Client: My target is the probable chemoreceptor glutamine deamidase CheD from Methanococcus maripaludis: MVLKVKMGDIGVAKSPESIETLLGSCVAIILYDRGKKIGGVAHVMLPKSRNSSEKNPGKYANTAIPELINRMAKLGARKDKLTTKLAGGAAMFKCNSNTIDVGKKNIEASREEVKKMGLRIASEDLGGDTGRTITLSLKDGSVLVRTGSELKTI

My starting binder is this nanobody: QLQLVESGGGLVQAGGSLRLSCTASGSADIMGWFRQGPGKEREFVASIATASGYPYYADSVKGRFTISRDNAKNTLYLQMNSLKSEDTAVYYCAAGEFDFGRFEFRHWGKGTRVTVSS

Predicted complex (target, then binder):
């Protein structure tokens, strides 16, 4: 059974489920509690929001992480037991002096916000110019990354 | 046709401050400032996304420059502090749209000159 997480959304689940999302310039922030076998994915579209009442917390790195932790806590996860994995942030199109590469900005913001929350980053697969599909297996917290015909586990 | 009008440029001593303004005739997904120094290509300085209010800065100005926007007046500001001679440039207001995972600046002002003397 696979929970699919769309752009700007957050999904949380327990073993034996999996969580899948398709990434271009967006960054998946992936949290996992190994002891409880609870995990979650935020599909971050844009780096940060300054809106005090953000209605779509999953869209931004700074608002997505607290919401993801809160939803995982409601399933029984503990913040002090979480590990973090990051994936995505590709530059899907060439950028020039007249463009801002949102993928790069999403990477920077995601790393910064994870660090601010005191979370440990266990692995990353970030940047490049190719889209990714990631699948978090809640059985063991492994993340399968598909890039074209290539597969790897982080 | 989005119109952008800059003001506030001038001559300032190194270490000094200056505030640029840009009034827009309409809305955009992002507004920002670019600059072109003597004999150099135009480079990004700072921008602010309209929906999120979140700013982006070039590394060379981070901590010294502050971008802000007054939504009611449809006016973009750039507060420039701790100015250096390398900040001497024509500063262009720009506006653009979010498209395919990037912001693309498509509308440009005529620029305002900033000269930083030692």
């Amino acid at each position: 059974m696979v929970l699919k997480v769309k752009m700007g959304d957050i999904g949380v689940a327990k073993s034996p489920e999996s969580i899948e999302t398709l990434l271009g310039s967006c960054v998946a922030i992936i949290l996992y509690d190994r002891g409880k076998k609870i995990g979650g994915v935020a599909h971050v579209m844009l780096p940060k929001s300054r809106n005090s009442s953000e209605k779509n917390p999953g869209k931004y790195a700074n608002t997505a992480i607290p919401e993801l932790i809160n939803r995982m806590a409601k399933l029984g996860a503990r913040k002090d037991k979480l590990t973090t994995k990051l994936a995505g942030g590709a530059a899907m199109f060439k950028c020039n002096s007249n463009t801002i590469d949102v993928g790069k900005k999403n990477i920077e913001a995601s790393r910064e916000e994870v660090k601010k929350m005191g979370l440990r980053i266990a692995s990353e697969d970030l940047g490049g110019d190719t889209g990714r599909t990631i699948t978090l297996s809640l059985k063991d917290g492994s993340v399968l990354v598909r890039t074209g015909s290539e597969l790897k586990t982080i | 046709q989005l119109q952008l009008v800059e003001s506030g440029g001038g001559l300032v001593q190194a270490g000094g401050s200056l505030r640029l303004s840009c009034t827009a005739s309409g809305s955009a997904d992002i507004m920002g400032w670019f600059r072109q120094g003597p004999g150099k290509e135009r480079e990004f300085v700072a921008s602010i996304a309209t929906a999120s209010g979140y700013p982006y800065y070039a590394d060379s100005v981070k901590g010294r420059f502050t971008i802000s926007r007054d939504n009611a007046k449809n006016t973009l500001y750039l507060q420039m502090n701790s100015l250096k001679s390398e900040d001497t440039a024509v500063y262009y207001c720009a506006a653009g749209e979010f498209d395919f995972g990037r912001f693309e600046f498509r509308h440009w002002g005529k620029g305002t000159r900033v000269t930083v003397s030692s």

How does it sit on CheD?

Consultant: The structures are computed, and every gain, loss or lack of change is likewise an estimate rather than a measurement. Numbering runs sequentially along each chain, with no antibody scheme.

The binder's CDR3 loop lies along a target strand, with Gly101, Phe103 and Phe105 making backbone hydrogen bonds to target Val102, Ile100 and Asn98, respectively. Binder Phe98 and Phe103 cover target Leu46 and Val102, while CDR2 meets the target's polar loop from Lys48 to Asn51.

Client: What does P55T do in CDR2?

Consultant: Predicted affinity falls. Binder Pro55 rests against target Arg50, and with threonine the binder cannot be placed reliably. Proline's rigid ring may help shape the loop. The starting design remains the template, the best so far and the basis for the next swap.

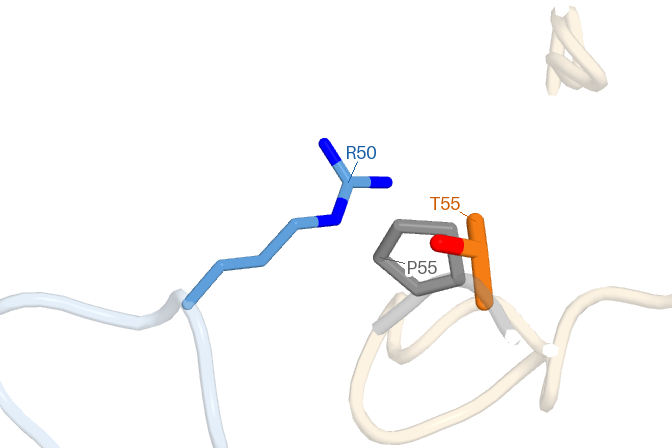
P55T beside target Arg50, with the old side chain gray, the new one orange and target residues blue. Dashes in these pictures mark polar contacts in a single prediction; the text follows the consensus of the predictions, so the two can differ.

Client: And R102Q, in CDR3?

Consultant: It is predicted to be neutral, so the template stays. Arginine hydrogen-bonds to the backbone of target Lys94 and leans on Thr99. Glutamine keeps that packing and bonds to Thr99 instead, plausibly an even trade.

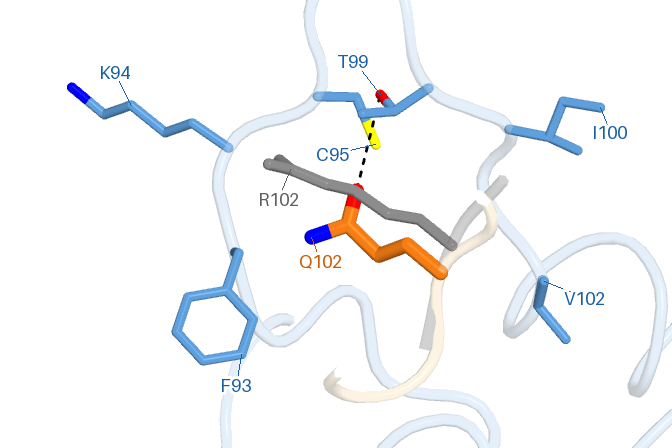
R102Q among target Phe93, Lys94 and Thr99.

Client: What about A51E?

Consultant: Predicted affinity rises slightly, and this design becomes the template. Alanine offers a backbone hydrogen bond to target Asn51, whereas the longer, negatively charged glutamate reaches target Lys59 for a salt bridge.

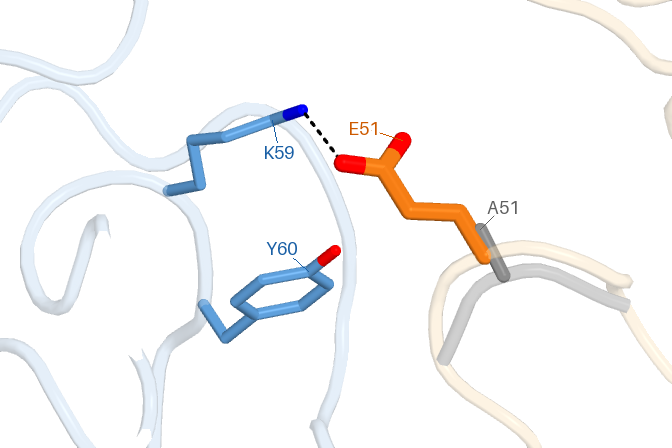
A51E with target Lys59 and Tyr60.

Client: How does Y54D fare?

Consultant: It is predicted to bind worse and is dropped. Binder Tyr54 both lies against target Lys48 and hydrogen-bonds to it, while the aspartate design has no dependable pose. An opposite charge apparently cannot replace the ring's reach and surface.

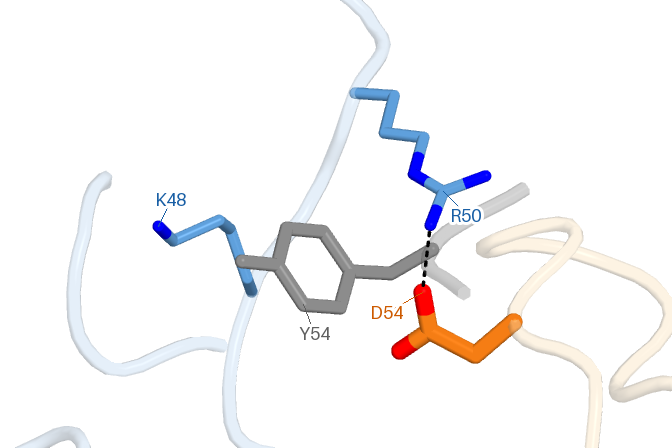
Y54D near target Lys48 and Arg50.

Client: What happens with R102E?

Consultant: Predicted affinity falls sharply, so arginine stays. Its contacts with target Lys94 and Thr99 give way to an uncertain placement. Since the similarly sized glutamine is tolerated, the negative charge is the likely problem.

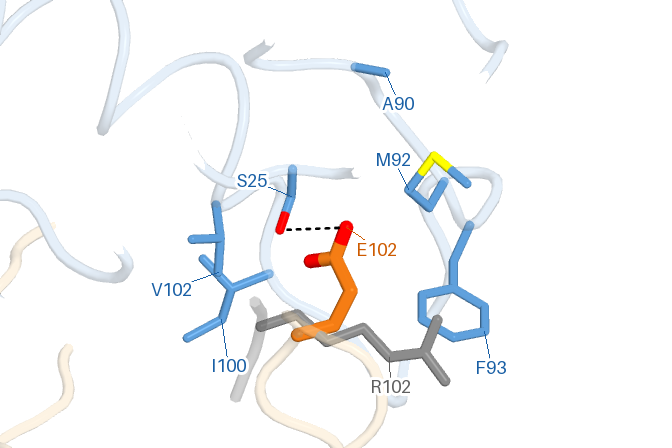
R102E near target Phe93, Ile100 and Val102, with the old binder laid onto the new pose.

Client: And Y56M?

Consultant: This swap is predicted to weaken binding slightly and is not kept. Binder Tyr56 sits against target Pro47 and Lys105, but methionine only grazes target Ile100 and Lys105. CDR3 also loses hydrogen bonds to target Val102 and Lys94, suggesting that the ring helps seat the binder.

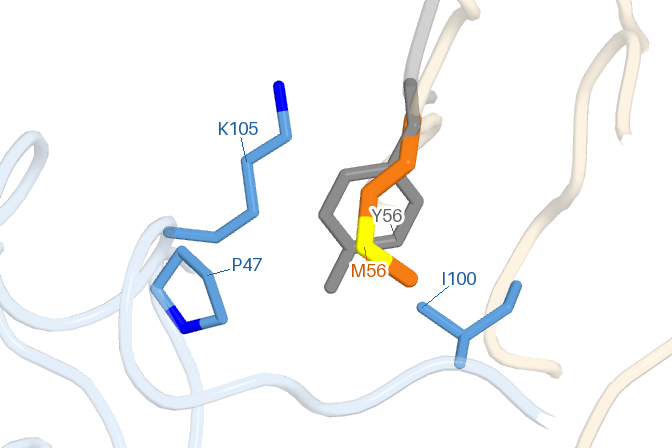
Y56M with target Pro47, Ile100 and Lys105.

Client: What does R102Q do now that the template carries Glu51?

Consultant: Here it is predicted to be slightly deleterious, and arginine remains. The hydrogen bond moves from the backbone of target Lys94 to that of Phe93. Some packing appears elsewhere, but binder Gly101 loses its bond to target Val102, and binder Phe103 its packing against target Ile100.

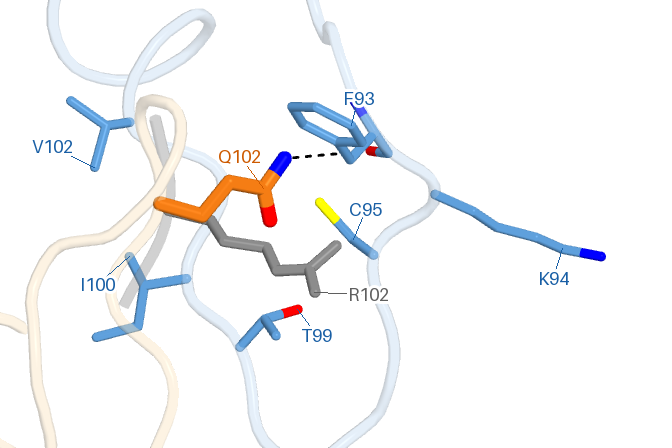
R102Q with target Phe93, Lys94, Ile100 and Val102.

Client: How about F100R?

Consultant: Predicted affinity holds about level, leaving the template unchanged. Binder Phe100 rests on target Phe93, whereas arginine merely brushes target Met7. New framework contacts with target Ser97 may offset CDR3's losses at target Leu46 and Val102.

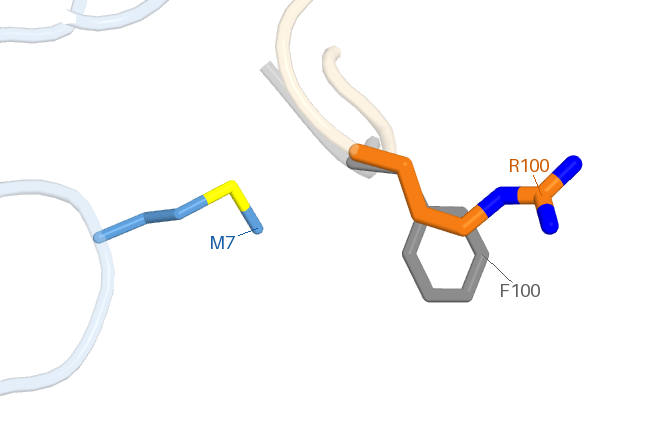
F100R near target Met7, with the old binder superimposed on the new pose.

Client: Back in CDR2, what does G53D do?

Consultant: It is predicted to strengthen binding and joins the template. Glycine hardly meets target Arg50, while aspartate makes both a salt bridge and a backbone hydrogen bond with it. That pairing seems to outweigh the lost contact between binder Tyr56 and target Lys105.

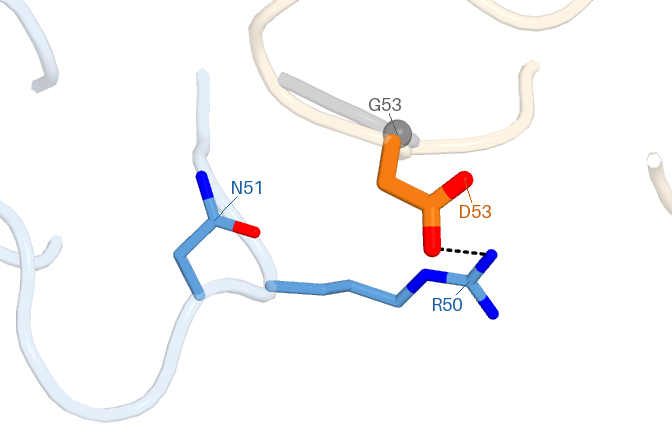
G53D beside target Arg50 and Asn51.

Client: And F103Y?

Consultant: This design is predicted to bind slightly better and becomes the template. Either ring covers target Leu46, Ile100 and Val102, with the same backbone bond to Ile100. Binder Tyr56 regains target Lys105, but no contact of the added hydroxyl explains the gain.

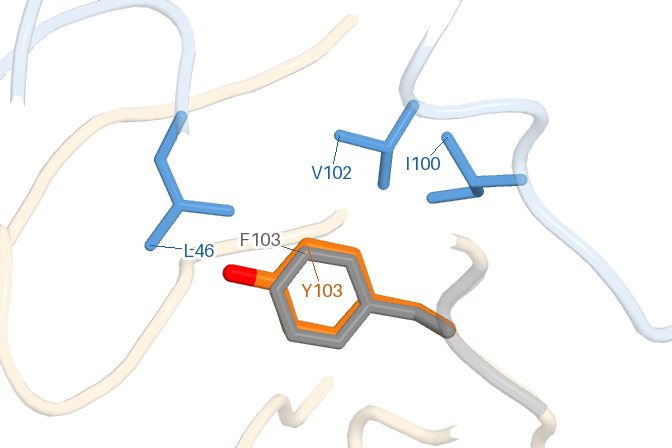
F103Y against target Leu46, Ile100 and Val102.

Client: What does F100R give on this template?

Consultant: Again it is predicted to be neutral, and it is not adopted. This time arginine lies against target Phe93 just as phenylalanine does, so an aromatic ring seems optional here.

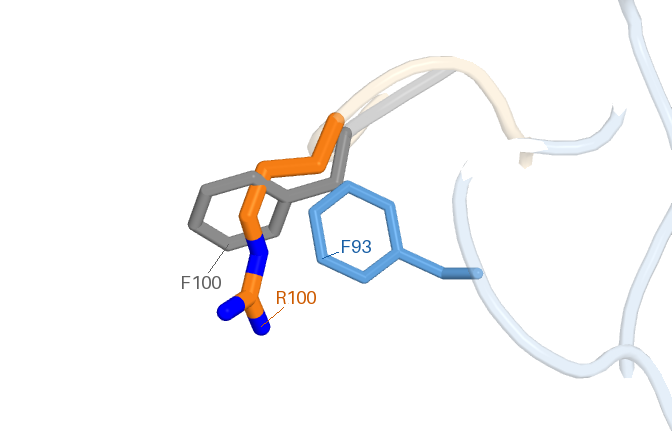
F100R beside target Phe93.

Client: What about F105H?

Consultant: Predicted affinity rises, making this the template. Histidine keeps phenylalanine's backbone bond to target Asn98 and its packing against target Ile100, and adds a hydrogen bond to the Asn98 backbone. A ring with polar nitrogens probably suits this spot because it can both pack and bond.

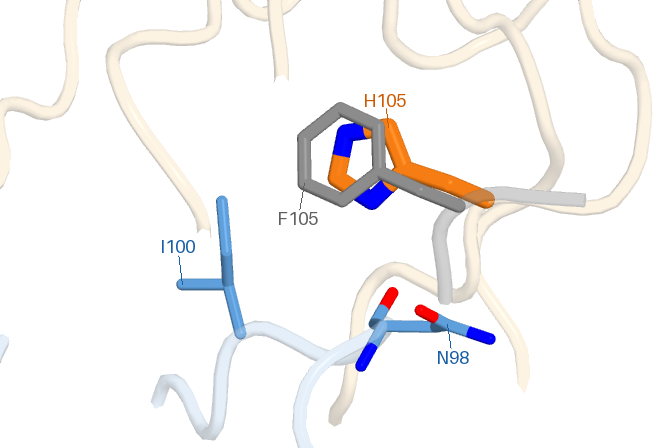
F105H with target Asn98 and Ile100.

Client: What if E51A restores the original alanine?

Consultant: Predicted affinity is essentially unchanged, and the template keeps Glu51. The salt bridge to target Lys59 goes, the backbone bond to target Asn51 persists, and binder Arg102 regains its bond to target Lys94. The bridge appears to be worth little in this setting.

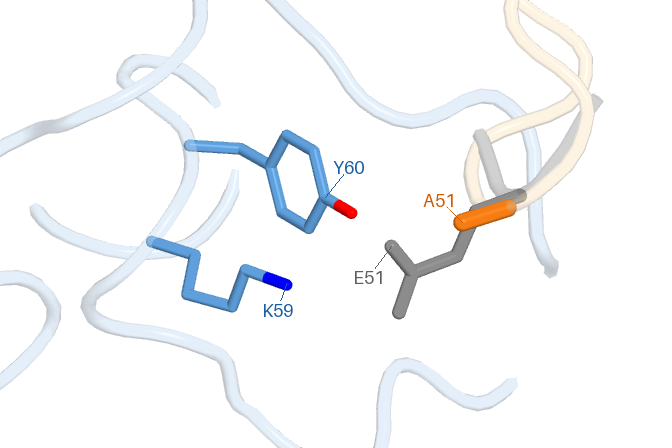
E51A near target Lys59 and Tyr60.

Client: And R102Q on the present template?

Consultant: It is predicted to bind about as well and is not carried forward. Both side chains lean on target Thr99. Binder Tyr54 picks up target Arg50, perhaps balancing contacts that CDR3 loses with target Ile100 and Val102.

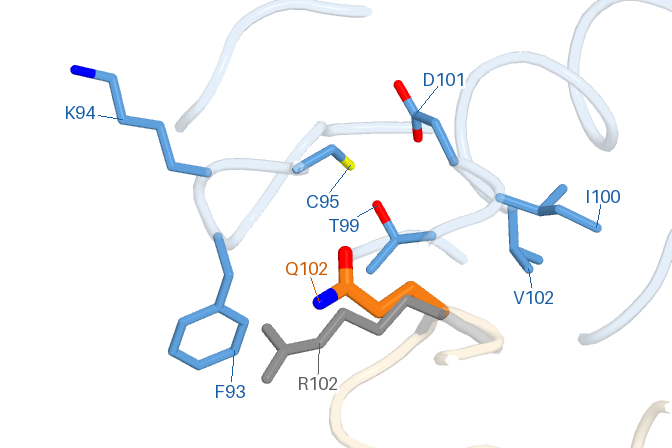
R102Q among target Thr99, Ile100, Asp101 and Val102.

Client: How does E51W compare?

Consultant: It is predicted to be strongly deleterious, so Glu51 stays. Glutamate engages target Asn51 and Lys59, but tryptophan leaves no trustworthy pose. Alanine gives up the salt bridge harmlessly, which points to bulk as the likely cause.

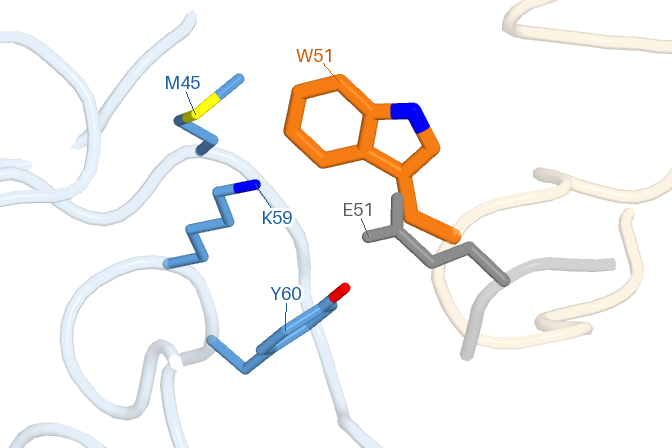
E51W with target Met45, Lys59 and Tyr60.

Client: What about Y56L?

Consultant: That design is predicted to bind far worse and is set aside. In this template Tyr56 touches target Ile100 and Lys105, and with leucine the binding arrangement becomes uncertain. Branched leucine may mimic a long, flat ring less well than flexible methionine, though those two swaps are on different templates.

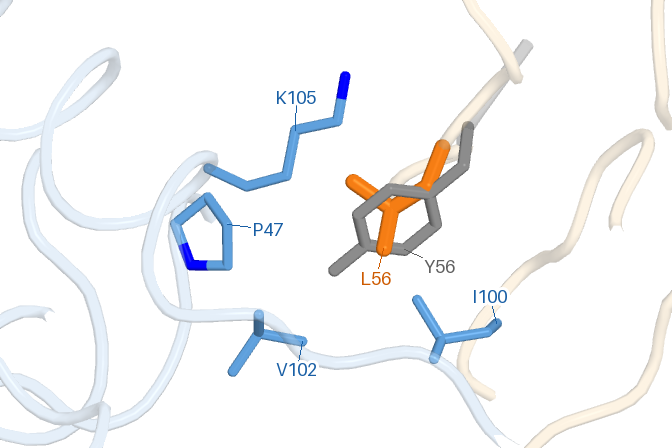
Y56L among target Pro47, Ile100, Val102 and Lys105.

Client: And F98Y?

Consultant: The swap is predicted to be beneficial and is kept. Tyrosine retains phenylalanine's contacts with target Leu46 and Val102 and also reaches target Met45. Meanwhile binder Asp53 settles against target Arg50, and binder Arg102 trades target Thr99 for Lys94 and Cys95. The gain may reflect both wider coverage and these adjustments.

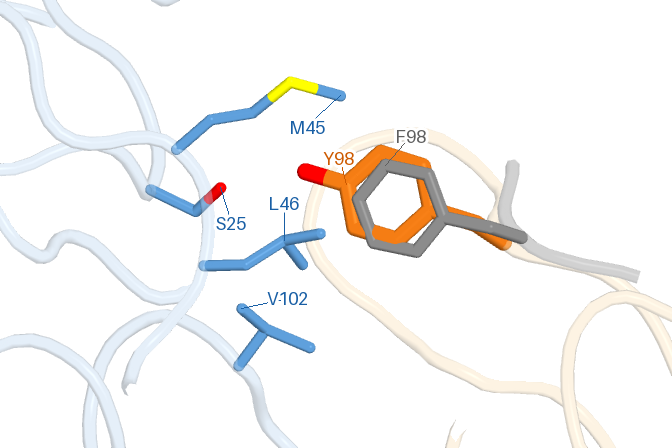
F98Y with target Ser25, Met45, Leu46 and Val102.

Client: Which design ranks best overall?

Consultant: The one carrying A51E+G53D+F98Y+F103Y+F105H, which is predicted to bind far better than the start and has a confidently modelled interface. Its sequence is: QLQLVESGGGLVQAGGSLRLSCTASGSADIMGWFRQGPGKEREFVASIATESDYPYYADSVKGRFTISRDNAKNTLYLQMNSLKSEDTAVYYCAAGEYDFGRYEHRHWGKGTRVTVSS

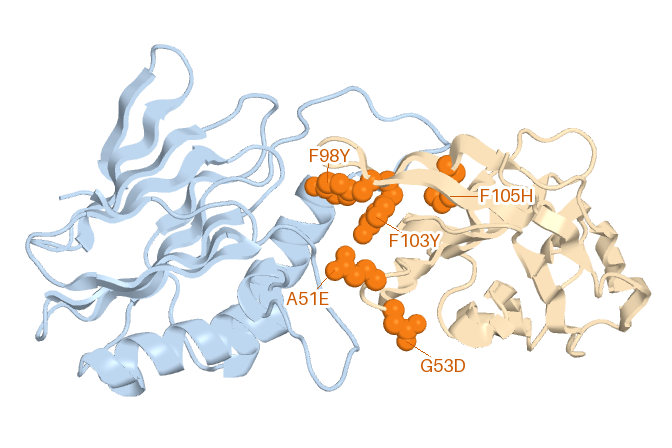
The whole final complex, with the target pale blue, the binder pale orange and side chains that differ from the start as orange spheres.

Client: So what does CheD want from a binder?

Consultant: The predictions favor a CDR3 whose backbone pairs with target Asn98, Ile100 and Val102. They prefer tyrosines at binder positions 98 and 103, over the hydrophobic patch around target Leu46, and histidine at binder 105, where it can pack and hydrogen-bond. In CDR2 they favor aspartate at 53, facing target Arg50, and more weakly glutamate at 51, facing target Lys59, with binder Pro55, Tyr54 and Tyr56 retained.

Binder position 100 accepts phenylalanine or arginine, and 102 takes glutamine in place of arginine at little or no predicted cost. The binder swaps to avoid are an acid at 54 or 102, bulky tryptophan at 51, threonine at 55, and loss of the ring at 56, especially to leucine. Even beside the target's basic loop, negative charge seems to help only where it reaches a partner without sacrificing packing.